# Minibinder mutations against a DUF3310 domain-containing protein

The target was a DUF3310 domain-containing protein.

Target sequence: MIEELVHKPKHYNHGEIDLIESWYKTYPWDQFVAIMESHIDKYIKRHRYKGNATQDLEKALEYTKRLIEYWLIESVEE

Starting binder: SAAALAARKEKKRRAFAVLGKMQKTANNLESIINKLKVLEDQERKTKEAGGGGEAAKKLAAIDAKRRVLDKQAEEVFLALASLNQQFREVMAMP

Co-folded model of the target and the binder:
Amino acid sequence: MIEELVHKPKHYNHGEIDLIESWYKTYPWDQFVAIMESHIDKYIKRHRYKGNATQDLEKALEYTKRLIEYWLIESVEE
Amino acid sequence: SAAALAARKEKKRRAFAVLGKMQKTANNLESIINKLKVLEDQERKTKEAGGGGEAAKKLAAIDAKRRVLDKQAEEVFLALASLNQQFREVMAMP
Repeated sequence: MIEELVHKPKHYNHGEIDLIESWYKTYPWDQFVAIMESHIDKYIKRHRYKGNATQDLEKALEYTKRLIEYWLIESVEE
Repeated sequence: SAAALAARKEKKRRAFAVLGKMQKTANNLESIINKLKVLEDQERKTKEAGGGGEAAKKLAAIDAKRRVLDKQAEEVFLALASLNQQFREVMAMP
């Protein structure tokens, strides 16, 4: 497992490696959804700390929007 | 079989209905976040302008507004979690 890729901000992954797209292609659909939900839940639970909630809420929204896009793809391709 | 096709069509109909609600709820969350960003910017400018009782009053008002918006955002995320569960249930249909 490449720990640096998991913990680094996106700018350390030149060529804009899309980790969410990678997970979508790697995992069966049910597992991909669980991964996305866990990230959303993480950012929701963190946003109450210090009132610097906006950045965490933006992350939760980003994952939510991406998950909606993949749900749309899955629903259409059936 | 005709029954299998009907079930698949109904599953897709339900999936699109939930998806539409998720998109609307995500849009509402985005609106709340944009309001929080405005408050964040106002807070920064107030702190940069310097202290005194006037600055403290402004910061308290900003905090009160933030708390309302944070609660609203949490409620929207709870709605999204419920919709995600509904979507998983629909997609698990035969």

All structures and binding outcomes here were predicted by computer, not measured.

## F16V and K37Q

Combining F16V and K37Q left predicted affinity about the same, so the starting design remained the parent. On binder helix 1, F16 had rested against target V76, a contact the shorter valine lost. Q37 still met target T54 but replaced lysine's salt bridge to target E58 with a hydrogen bond. Elsewhere, binder M91 left target W71, while a new hydrogen bond from binder N84 to target E37 may have offset the losses.

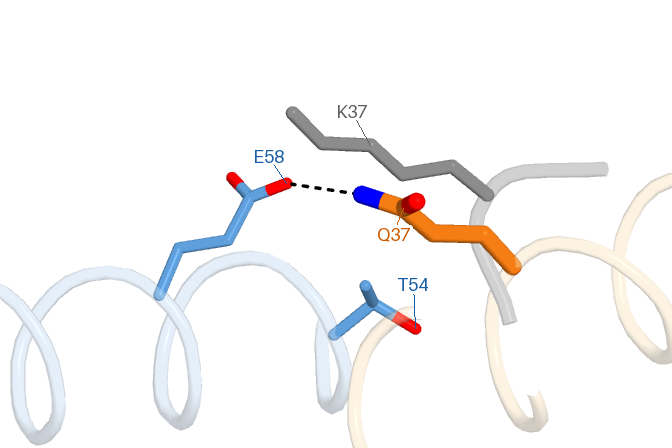
K37Q beside target T54 and E58, with the old side chain gray, the new one orange and target residues blue. Here and below, any dashes link polar atoms that lie close in one sampled model; a bond that most other predictions lack is treated as absent in the text.

## D41E

The D41E mutant showed no real change in predicted affinity and was set aside. Neither aspartate nor the longer glutamate made lasting contact with the target from this helix 1 position, and the charge was conserved.

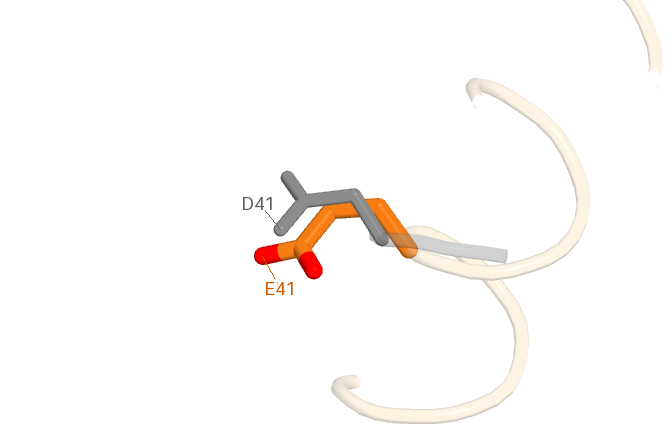
D41E, with no target residue near enough to draw.

## M22I and I33S

Predicted affinity decreased sharply with M22I and I33S, and the parent stayed. On helix 1, I33 had nestled against target L57, E58 and L61, whereas serine only grazed target T54 and E58. Position 22 met target I68 with either side chain. Losing the hydrophobic cover over the leucines was the likeliest cause, although neither mutation was tested alone and binder K11 also lost its salt bridge to target E78.

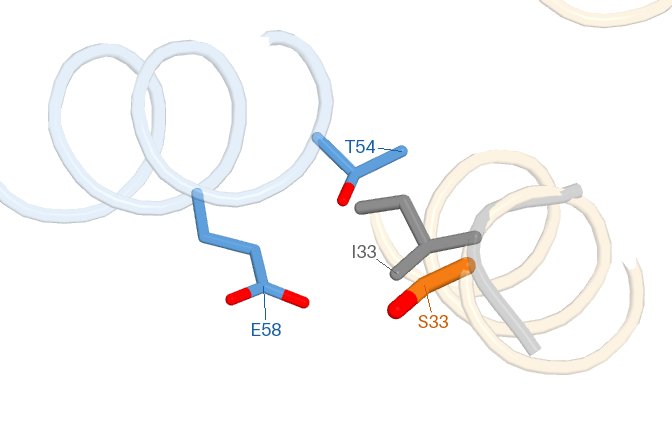
I33S near target T54 and E58, with the old binder laid onto the new pose.

## L80S

L80S increased predicted affinity, and this mutant became the parent. The helix 2 leucine had leaned on target T64, which the small, polar serine scarcely reached. No new interaction appeared, so the contacts did not explain the gain.

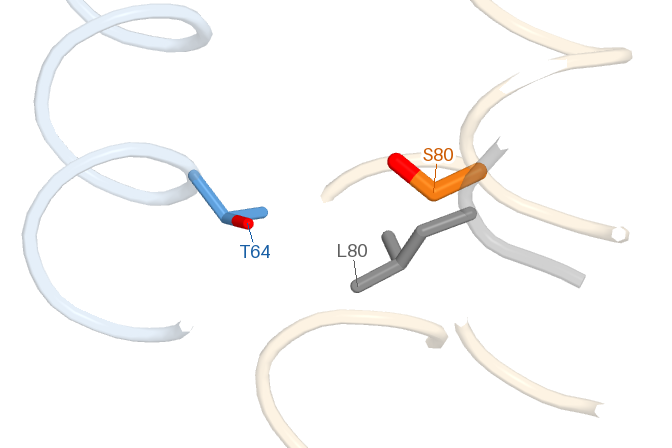
L80S next to target T64.

## F16N and R88N

Together, F16N and R88N decreased predicted affinity and were dropped. In the parent, F16 on helix 1 covered target L72 and V76, a nonpolar patch that asparagine no longer engaged. On helix 2, N88 stayed against target W71 but lacked the charge for arginine's salt bridge to target E37. Binder F87 and M91 also lost contact with target S75 and W71, respectively. Either mutation could have been responsible, and a new hydrogen bond from binder N84 to target E37 apparently did not compensate.

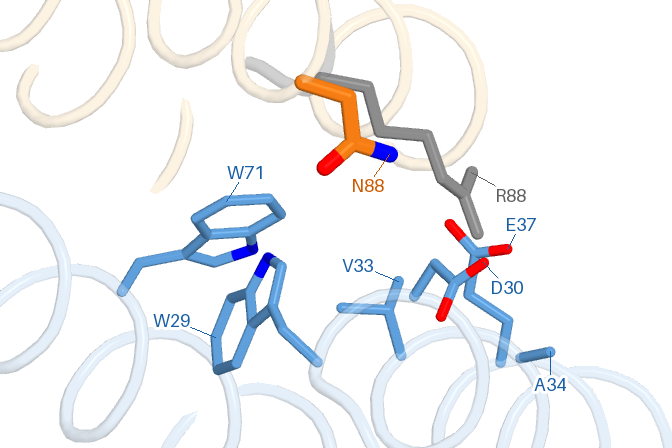
R88N among target W29, D30, V33, A34, E37 and W71.

## L36S and F77R

With L36S and F77R, predicted affinity increased, and both were carried forward. On helix 1, L36 had only brushed target T54 and L57. Serine hydrogen-bonded to T54, and binder E40 gained a hydrogen bond to that threonine's backbone.

On helix 2, F77 had lain against target I40, D41 and I44. Arginine kept the I44 contact and formed a salt bridge with target D41, plausibly suiting a surface that mixes hydrocarbon and charge. It also came close to the positive target K45, and binder E30 and E74 lost their salt bridges to target K65 and R48. The new polar contacts seemed to outweigh these costs, but neither mutation could be credited alone.

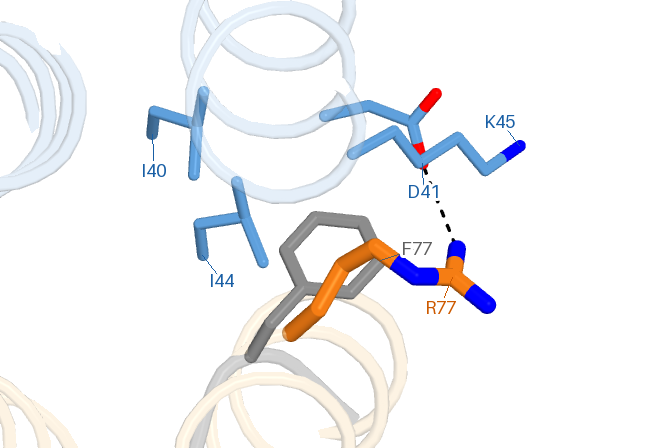
F77R with target I40, D41, I44 and K45.

## L19P and F87D

The mutant carrying L19P and F87D had decreased predicted affinity and was not kept. On helix 1, P19 still contacted target W71 and L72, but proline lacks the backbone NH that a helix uses for hydrogen bonding. On helix 2, F87 had sat against target W71 and S75, while aspartate hardly met the tryptophan. Binder N84 and R88 lost their W71 contacts too. Helix strain, a charge beside the aromatic ring, or both may have caused the decrease.

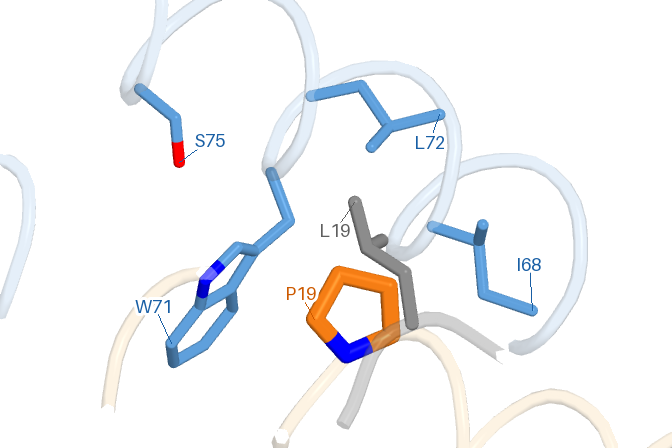
L19P facing target I68, W71, L72 and S75.

## L29K

L29K alone caused a large decrease in predicted affinity, leaving the parent in place. L29 on helix 1 had fitted against target A60 and L61. The mutant could not be placed reliably on the target, so its contacts were unknown. The probable problem was the cost of burying a charge against that hydrophobic patch.

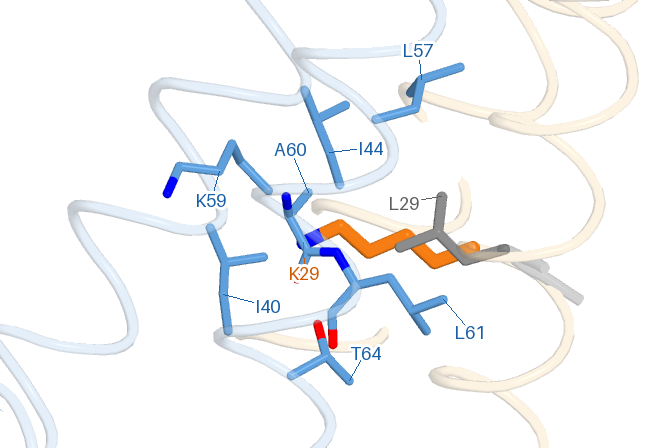
L29K laid onto the parent's pose, with surrounding target residues including L57, A60, L61 and T64.

## A73L and F87M

Predicted affinity held roughly steady with A73L and F87M, so the parent was retained. Both sat on helix 2. Leucine made fuller contact with target H47 and L57 than alanine had, while methionine kept phenylalanine's contact with target W71 but not S75. Binder R77 also lay less closely against target D41, so gains and losses may have cancelled.

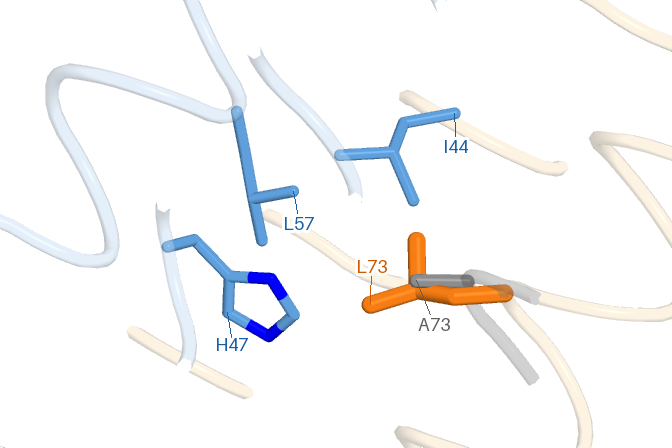
A73L beside target I44, H47 and L57.

## E30P and K37T

Pairing E30P with K37T decreased predicted affinity, and neither was kept. P30 touched target L61 as glutamate had, but put a proline inside helix 1. Further along, threonine gave up lysine's salt bridge to target E58 and only skimmed target T54. Since the earlier mutant containing K37Q had tolerated losing that bridge, proline was the stronger suspect.

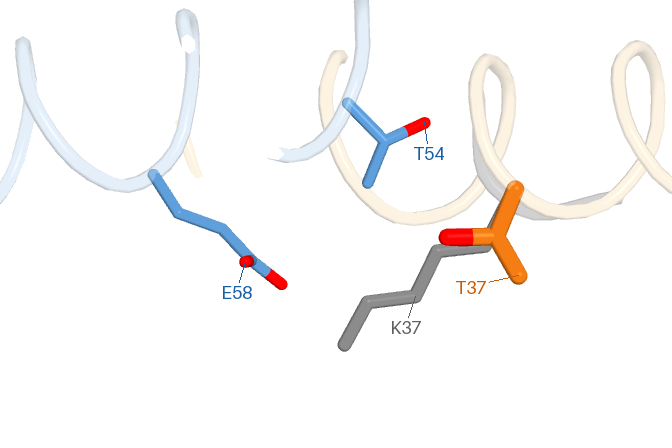
K37T near target T54 and E58.

## S80L and F87M

Predicted affinity increased when S80L was combined with F87M, giving a new parent. On helix 2, the restored leucine settled against target T64, whereas serine had only marginal contact with target I40. M87 again kept target W71 and lost S75, and binder F16 regained target V76.

F87M had brought no gain alongside A73L, which pointed toward leucine or the combination. Yet removing the same leucine had helped earlier, so its value may have depended on neighbors such as binder R77 and M87.

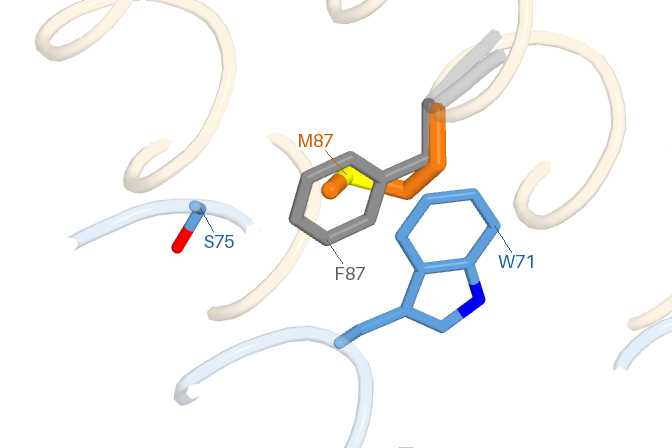
F87M with target W71 and S75.

## Q23M and E43Y

Q23M and E43Y made little difference to predicted affinity and were not adopted. On helix 1, methionine lay against target I68, which glutamine had just grazed, while position 43 stayed clear of the target with either residue. The added nonpolar contact brought no evident benefit.

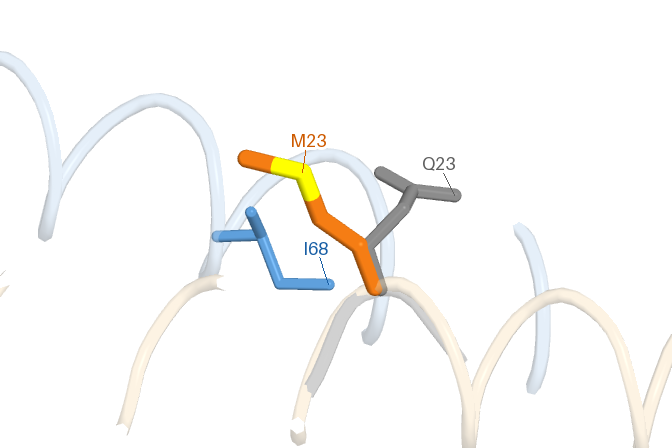
Q23M next to target I68.

## E40Q and A56K

Predicted affinity was essentially unchanged by E40Q and A56K, and the parent stood. E40 on helix 1 had hydrogen-bonded to both the side chain and backbone of target T54, and glutamine kept the side-chain bond. Position 56 on helix 2 had no consistent target partner before or after.

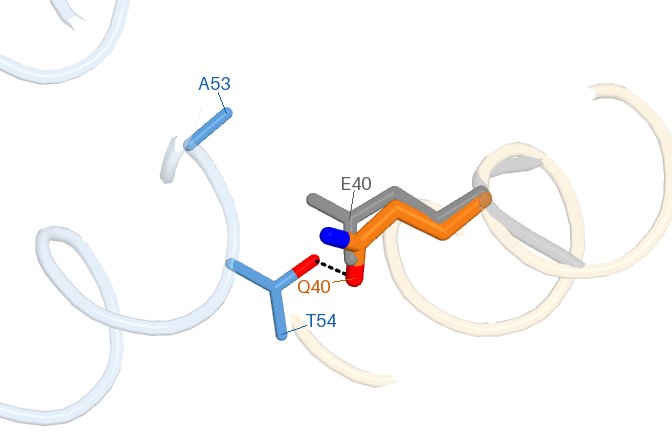
E40Q near target A53 and T54.

## S36N and K37S

The S36N and K37S mutant roughly matched the parent in predicted affinity and did not replace it. On helix 1, asparagine preserved serine's hydrogen bond to target T54. S37 lost the salt bridge to target E58 and most of the T54 contact, again suggesting that the lysine was dispensable.

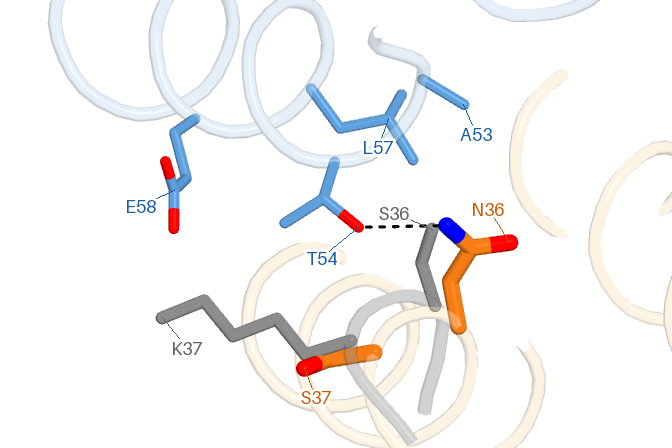
S36N and K37S with target A53, T54, L57 and E58.

## R8P and E40D

No clear shift in predicted affinity followed R8P and E40D, so both were left out. The shorter aspartate still hydrogen-bonded to target T54, though no longer to its backbone. Neither residue at position 8 engaged the target, and proline was perhaps tolerated because it sat early in helix 1, outside the interface.

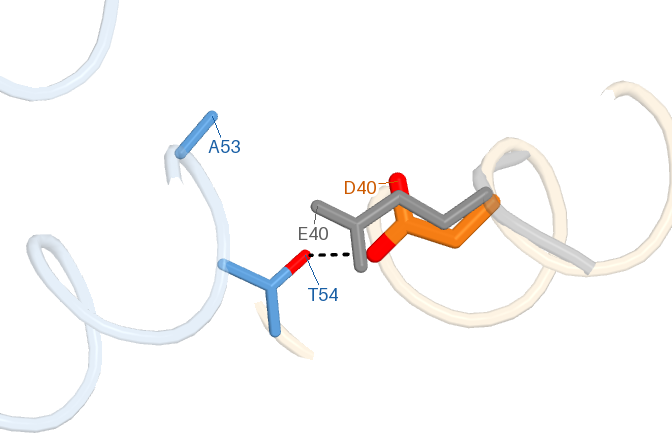
E40D beside target A53 and T54.

## G20A and D63E

With G20A and D63E, predicted affinity stayed about level, and the parent was kept. Neither glycine nor alanine at helix 1 position 20 held a target contact. On helix 2, glutamate reached target R48 for a salt bridge that aspartate had not made. Such pairs often add little at an interface's edge, where water competes for both charges.

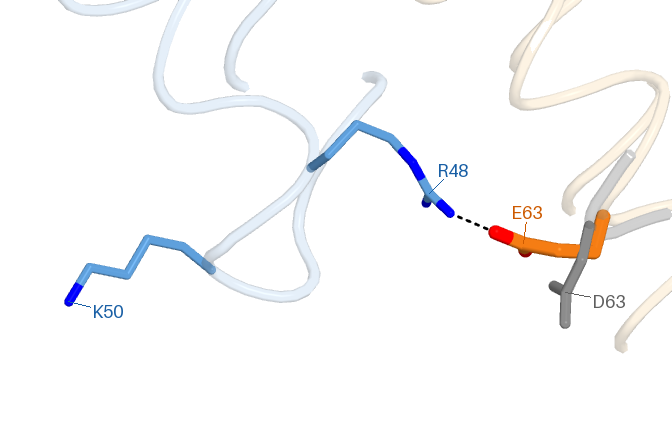
D63E near target R48 and K50.

## The final design and what the target favors

The best design overall was the parent established by S80L and F87M. It differed from the start by L36S, F77R and F87M, with position 80 back at leucine. Its predicted affinity was greatly increased over the start, and its interface was modelled with confidence.

Final binder: SAAALAARKEKKRRAFAVLGKMQKTANNLESIINKSKVLEDQERKTKEAGGGGEAAKKLAAIDAKRRVLDKQAEEVRLALASLNQQMREVMAMP

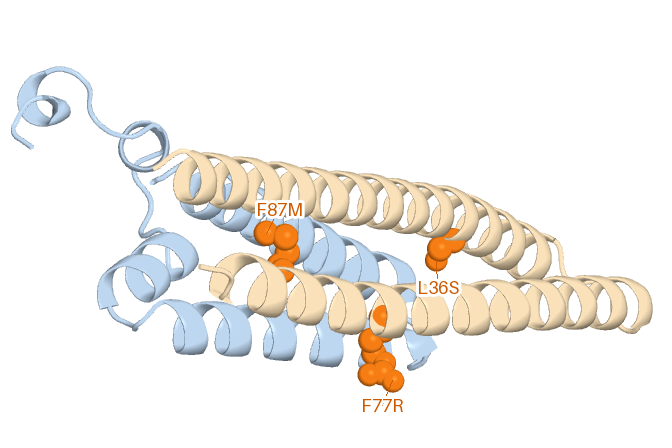
The final complex, with the target pale blue, the binder pale orange and side chains that differ from the start as orange spheres.

The predictions favored a hydrophobic stripe along binder helix 1. L29 and I33 covered the target patch of L57, A60 and L61, and the largest decreases came in mutants that made either position charged or polar. Binder F16, L19 and M22 extended the stripe over target I68, W71, L72 and V76. Near target T54, hydrogen-bonding side chains suited the binder: serine or asparagine at 36, and glutamate, glutamine or aspartate at 40.

On helix 2, the favored arrangement paired binder R77 and R88 with target D41 and E37, and set nonpolar M87 and M91 against target W71. Leucine at binder position 80 suited the final combination, although serine had been preferred in the starting one.

The predictions argued against proline within the contacting stretch of helix 1, and against short polar or acidic replacements at binder positions 16, 87 and 88, though that evidence came from paired mutations. Binder K37 appeared replaceable, and extra contacts from positions 23, 63 and 73 brought no clear increase in predicted affinity.